# Side-chain replacements in a nanobody against a bacterial dioxygenase domain

The nanobody covered a patch of β-strands and neighbouring loops on which hydrophobic side chains lay among polar and charged ones. This surface belonged to the target, a prolyl 4-hydroxylase alpha subunit Fe(2+) 2OG dioxygenase domain-containing protein from Gammaproteobacteria. All structures and binding effects described here were predicted by computation, not measured.

Target sequence: MPANVKTRILFRSKHLNLYLVRYPEGHKVGPHLDMISEGRLYKLNCVLVKPKAGGEFSCEKNIFNLFGRVYLFRPDLYQHRVSKIERGSRWLLSFSLNTPGAGEPA

Starting nanobody: EVQLVESGGGLVQAGGSLRLFCAASGFTISSYSVAWLRQAPGKRREWVAYITKGGSTNYADSVRDRFTISRDNAKNTVSLQMNSLKPEDTAIYFCAAGDIDGDDLIFQPDLYDHWGQGTQVTVSS

Predicted structure:
């Protein structure tokens, strides 16, 4: 069987999650938005290990992007993708923050 | 080869029913949480229902009480029974499988291992 995505949750709360993810060779993520139930979603991703080939992140708009290694974006607003990992694996440390809308949930 | 394939889509009149199937080959679907998602023309992809490895289920409010997700581990499938269909349910329906342990992570497509190609459901008025 091909290797699976492995996720370890380091911290979880109602609004903030921190997790470590290993993406195996062959994995890709096509253009998409992350889905949320309410509010806004921010992600700060730190690529701890880049694959030897492929696995490149791209997003319509980033708030901040340091050479594809550390980037902050709105995955709920802007389409983003990761190209196929052709060789090696990709290790990602991800902080996600789900903020309420303008003051209150509905 | 490892595959996840949707079937059961089609054209149906409003008020009708359809049953979608998500069939796994090359891996054991019982080891995975499974979600159904849909995308209507010109709209964002939205979640519809999910079933965890342990059998817990949840539904989007727009389909609650009309749709039922169920697992058949002997046939290595997950199905979505869709009753009382409305034109608003018209979309391409996708199933996805991942080793996802948190309900909050179901909304993160990058954490899923397998995706189907989608099956079209069209509900005419």

Residues were numbered sequentially along each chain, without an antibody numbering scheme. Each round modified the parent, meaning the best binder up to that point.

## Round 1: L111P

L111, in the binder's CDR3 loop, rested against target strand residues Y19 and V21. With L111P, the binder was predicted to grip the target far worse, and the parent was kept. The variant could not be placed reliably on the target. Proline probably removed hydrophobic contact while also constraining the loop's backbone.

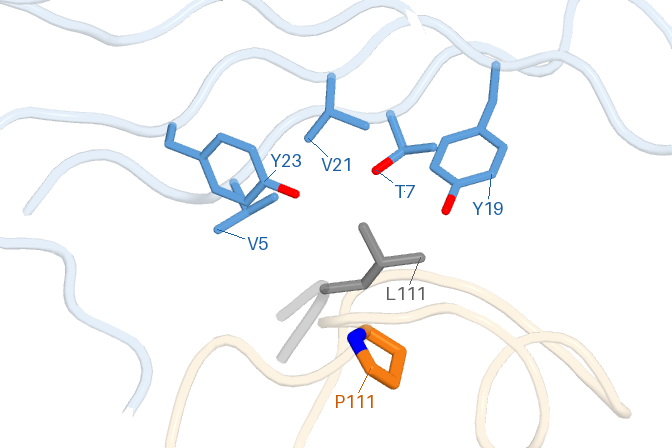
L111P laid onto the parent's pose, with the old side chain gray, the new one orange, and target residues including Y19 and V21 blue. Dashes in these pictures mark polar contacts in a single prediction; the description keeps to bonds found in a majority of the models.

## Round 2: D104Y

D104 in CDR3 formed a salt bridge with target R12 and a hydrogen bond with N17. The computed binding outlook for D104Y was neutral, so the parent stayed. The tyrosine lay against target R12, S13 and N17 and hydrogen-bonded to the S13 backbone, perhaps making up for the lost charge pair.

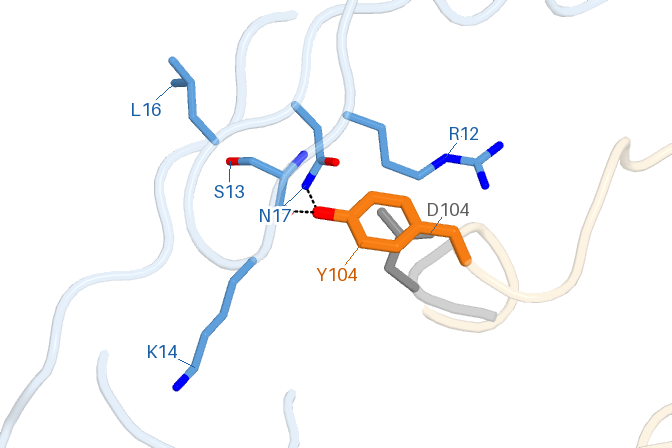
D104Y beside target R12, S13 and N17.

## Round 3: D104Q

The same binder aspartate, paired with target R12 and N17, became glutamine. In the D104Q variant, predicted recognition of the target roughly equalled the parent's, and the replacement was not adopted. Glutamine kept the bond to N17 without the salt bridge, while binder Q108 lost its hydrogen bond to target Y19. A negative charge at position 104 appeared dispensable.

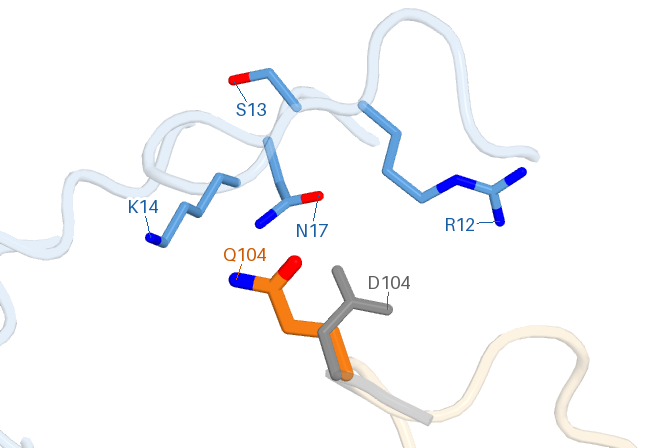
D104Q beside target R12, S13, K14 and N17.

## Round 4: D104Y and D113N

D104Y, facing target R12 and N17, was combined with a replacement of CDR3 residue D113, which touched target N4 and V5 and hydrogen-bonded to the V5 backbone. After D104Y and D113N, the complex was expected to form about as readily, leaving the parent unchanged.

Y104 touched R12 and hydrogen-bonded to N17. N113 kept the N4 contact and the backbone bond, and binder P109 gained contact with target M35. Uncharged side chains seemed adequate at both positions.

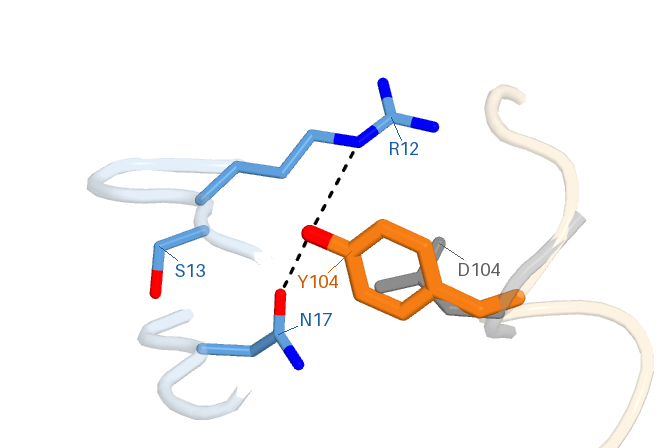
D104Y with target R12, S13 and N17.

## Round 5: F27L and Y32N

In the binder's CDR1, F27 had no lasting contact with the target, while Y32 hydrogen-bonded to target N4. Set against the parent, the F27L and Y32N variant showed inferior predicted binding and was dropped. No dependable binding arrangement emerged. Asparagine may have been too short to reach N4, or leucine may have supported the loop less well, but the effects were not separated.

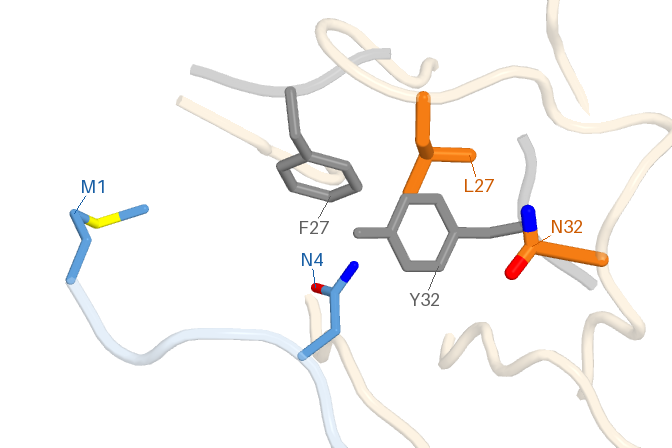
Y32N and F27L with target M1 and N4.

## Round 6: G102Q

G102 in CDR3 only grazed target R12. With G102Q, the binder was modelled to grip the target about the same, and the parent stayed. The glutamine reached target I9 and hydrogen-bonded to R12. Binder D99 gained a salt bridge with target K6, while binder D104 lost its bond to target N17. The contacts did not clearly explain the lack of benefit.

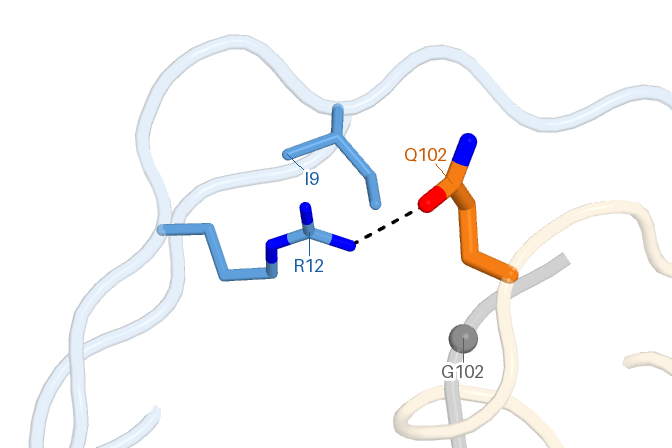
G102Q beside target I9 and R12.

## Round 7: Y32N and D101Y

Binder Y32 hydrogen-bonded to target N4, and D101 in CDR3 brushed target R12. The predicted binding outlook for Y32N with D101Y was negative, and neither was kept. The variant's position on the target was uncertain. Y32N was shared with round 5, which cast suspicion on the loss of that tyrosine, although it was never tested alone.

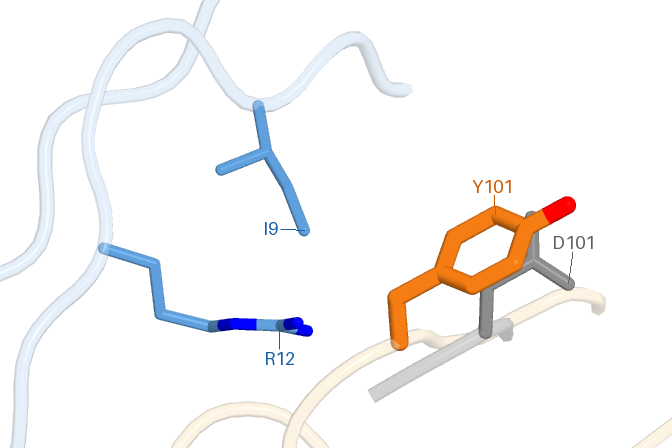
D101Y near target I9 and R12.

## Round 8: D113Y

Binder D113 sat against target loop residues N4 and V5, bonded to the V5 backbone. In the D113Y variant, computed recognition was poorer than in the parent, which was retained. No reliable complex was obtained. Since asparagine had preserved the backbone bond, the site probably suited a short polar side chain better than a bulky ring.

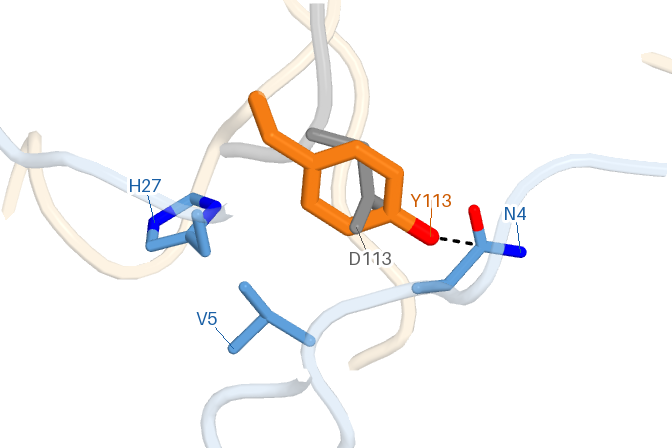
D113Y near target N4, V5 and H27.

## Round 9: I106A and D110Y

In CDR3, I106 made no persistent target contact. D110 touched target Y23 and V29, hydrogen-bonded to Y23 and formed a salt bridge with K43, but it also lay near the target's negatively charged D34. After I106A and D110Y, the complex was predicted to form far more readily, and this variant became the parent.

The binder shifted on the target. A106 met target Y19, while Y110 lay against target V29 and H32 and hydrogen-bonded to K43. Binder D99 gained contact with target K6 and a backbone-to-backbone hydrogen bond with T7, which binder I100 now also touched. Binder R44 and L105 left target L33 and I9, respectively, and binder D104 lost its bond to target N17.

Tyrosine plausibly relieved repulsion from D34 while still engaging K43, and the small alanine may have let CDR3 settle against the strands. Neither replacement could be credited alone.

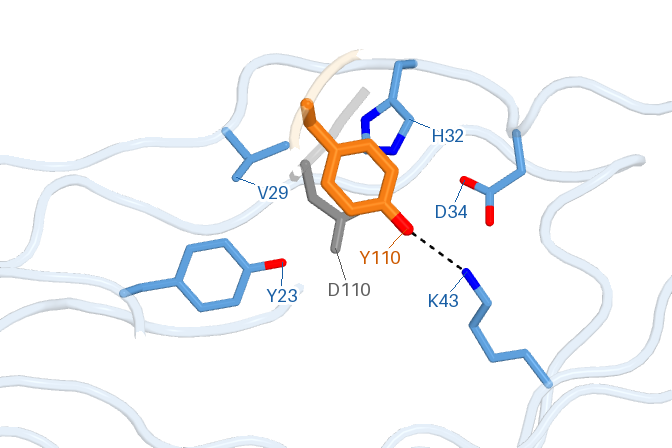
D110Y among target Y23, V29, H32, D34 and K43.

## Round 10: F107I

In the new parent, CDR3 residue F107 leaned on target R12. Compared with that parent, F107I was far inferior in predicted binding and was discarded. The isoleucine contacted target M35 instead. Binder I100 lost target T7 and I9, and binder D101 exchanged its backbone pairing with T7 for a different hydrogen bond, although binder L105 gained target T7 and Y19. A flat ring against arginine may have helped hold CDR3 along the strand.

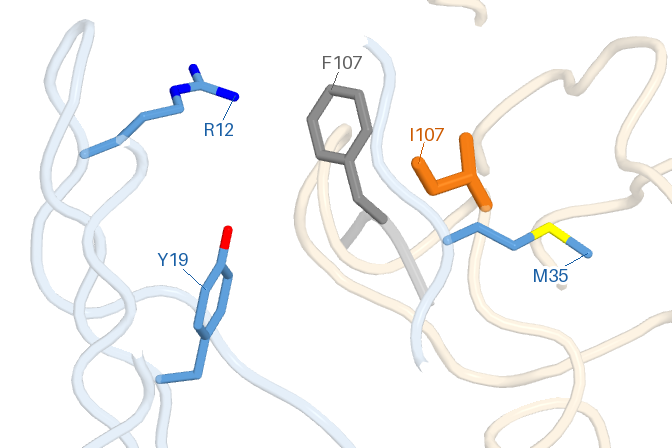
F107I with target R12, Y19 and M35.

## Round 11: D99N and D101R

Binder D99 touched target K6 and paired backbones with T7, while binder D101 touched target R8 and paired backbones with T7 and I9. With D99N and D101R, the binder was predicted to grip the target far worse, so both aspartates stayed. The model offered no trustworthy placement. Backbone bonds do not require aspartate, so charge was a likely cause: the replacements removed acids and added a positive group beside the basic K6 and R8.

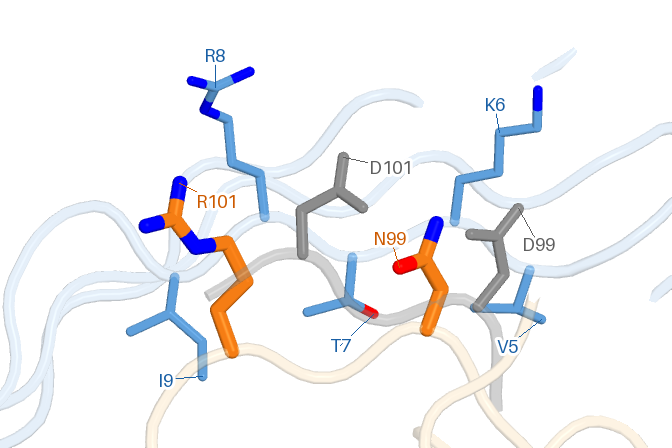
D99N and D101R laid onto the parent's pose, beside target K6, T7, R8 and I9.

## Round 12: Q108Y and L111Q

Q108 in CDR3 lay against target D34 and M35 and hydrogen-bonded to the M35 backbone, while binder L111 covered target Y19 and V21. The computed binding outlook for Q108Y with L111Q was strongly negative, and the parent stood. The binding geometry was unresolved. As in round 1, losing leucine's hydrophobic contact could have been responsible, though tyrosine at 108 might also have disrupted the bond to M35.

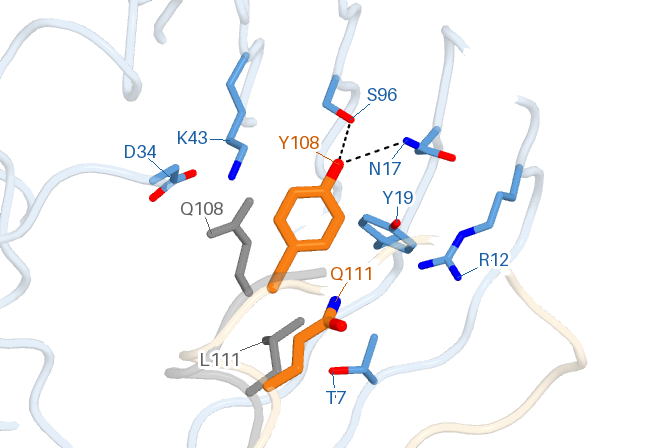
Q108Y and L111Q with target residues including Y19, D34 and K43.

## Round 13: F107L

Binder F107, lying against target R12, became leucine. In the F107L variant, predicted recognition was far poorer than in the parent, and phenylalanine was retained. The binder shifted, with leucine touching target M35 and I36. Binder I100 again lost target T7 and I9, and binder D101 traded its backbone pairing with T7 for other contacts along that strand. Both aliphatic replacements thus suggested that hydrophobicity alone could not substitute for the ring.

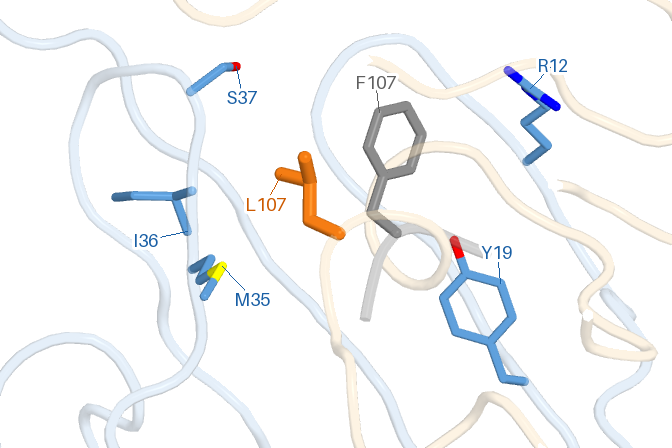
F107L with target R12, Y19, M35 and I36.

## Round 14: D104Y

In the current parent, binder D104 touched target R12 and formed a salt bridge with it. After D104Y, the complex was expected to form more readily, and the variant became the parent. Y104 lay against target I9, and binder Y110 gained contact and a hydrogen bond with target D34. The same replacement had been neutral in round 2, so the shift in round 9 had probably given the ring a more useful surface to cover.

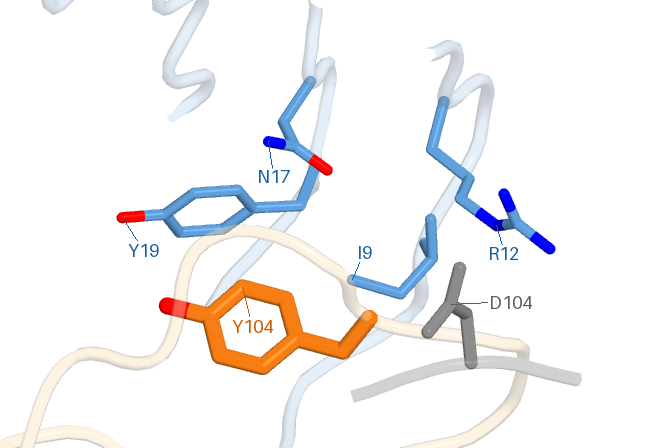
D104Y among target I9, R12, N17 and Y19.

## Round 15: D113N

Binder D113 still touched target N4 and V5 and bonded to the V5 backbone. Set against the parent, D113N showed superior predicted binding and was carried forward. Asparagine kept the N4 contact and the backbone bond, while binder D99 gained contact and a hydrogen bond with N4. Removing a nearby negative charge may have helped D99 settle there. That contact had not appeared in round 4, before the binder shifted, when D113N with D104Y was neutral.

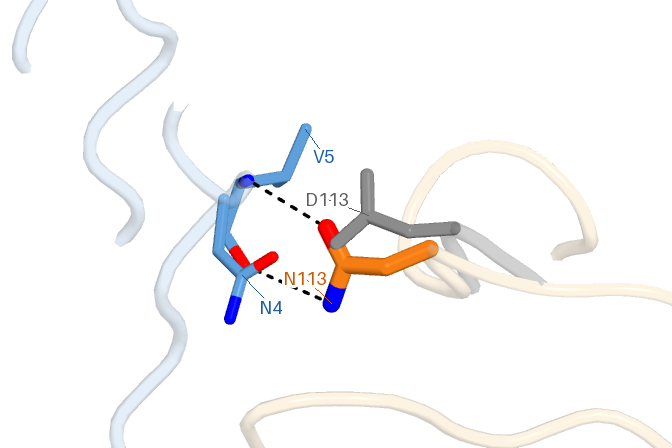
D113N beside target N4 and V5.

## Round 16: Y110H

Binder Y110 nestled against target V29, H32 and D34 and hydrogen-bonded to D34 and K43. With Y110H, the binder was predicted to grip the target worse, and the parent was kept. Histidine made only glancing contact with these residues, although binder framework residue R44 gained hydrogen bonds to the backbone of target I36 and S37. The smaller ring probably could neither fill the site nor match the reach of the tyrosine hydroxyl.

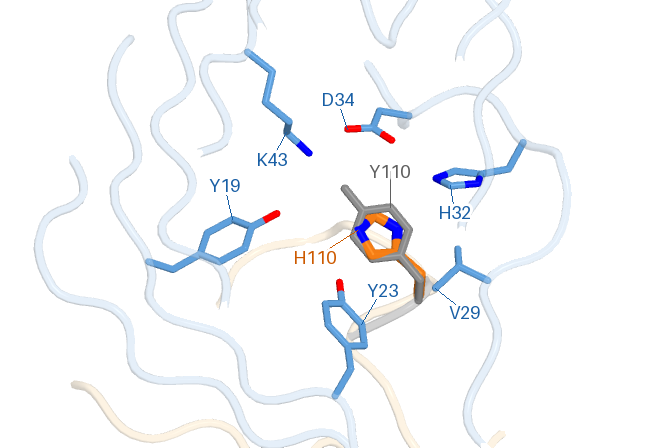
Y110H among target residues including V29, H32, D34 and K43.

## The resulting design

The best design carried D104Y, I106A, D110Y and D113N, all in CDR3. It was predicted to bind far better than the starting nanobody, and its interface was modelled with confidence.

Final nanobody: EVQLVESGGGLVQAGGSLRLFCAASGFTISSYSVAWLRQAPGKRREWVAYITKGGSTNYADSVRDRFTISRDNAKNTVSLQMNSLKPEDTAIYFCAAGDIDGDYLAFQPYLYNHWGQGTQVTVSS

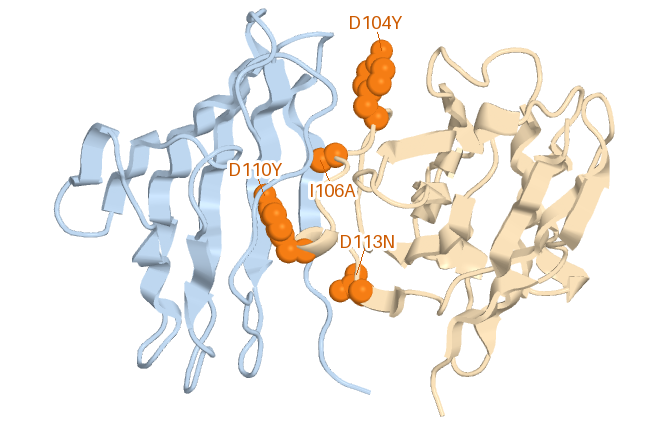
The whole final complex, with the target pale blue, the binder pale orange and the side chains that differ from the start as orange spheres.

## What the predictions favored

The predictions favored a CDR3 running alongside the target strand from K6 to I9. Binder D99 and D101 supplied backbone pairing and negative charge beside target K6 and R8, with the hydrophobic I100 between them. Elsewhere, the preferred binder had phenylalanine at 107 against target R12, leucine at 111 over target Y19 and V21, and tyrosine at 110 reaching target D34 and K43. That tyrosine's gain came together with a small alanine at 106.

In this arrangement, the models also preferred tyrosine at binder position 104 and a short, neutral amide at 113. Binder Y32 and Q108 provided hydrogen bonds to target N4 and the M35 backbone and seemed worth keeping, although neither was replaced alone.

The binder changes to avoid, by these predictions, were aliphatic side chains at 107, proline at 111, histidine at 110 and a bulky ring at 113. Paired replacements also argued, less directly, against asparagine at 32, a polar residue at 111 and a move toward positive charge at 99 and 101.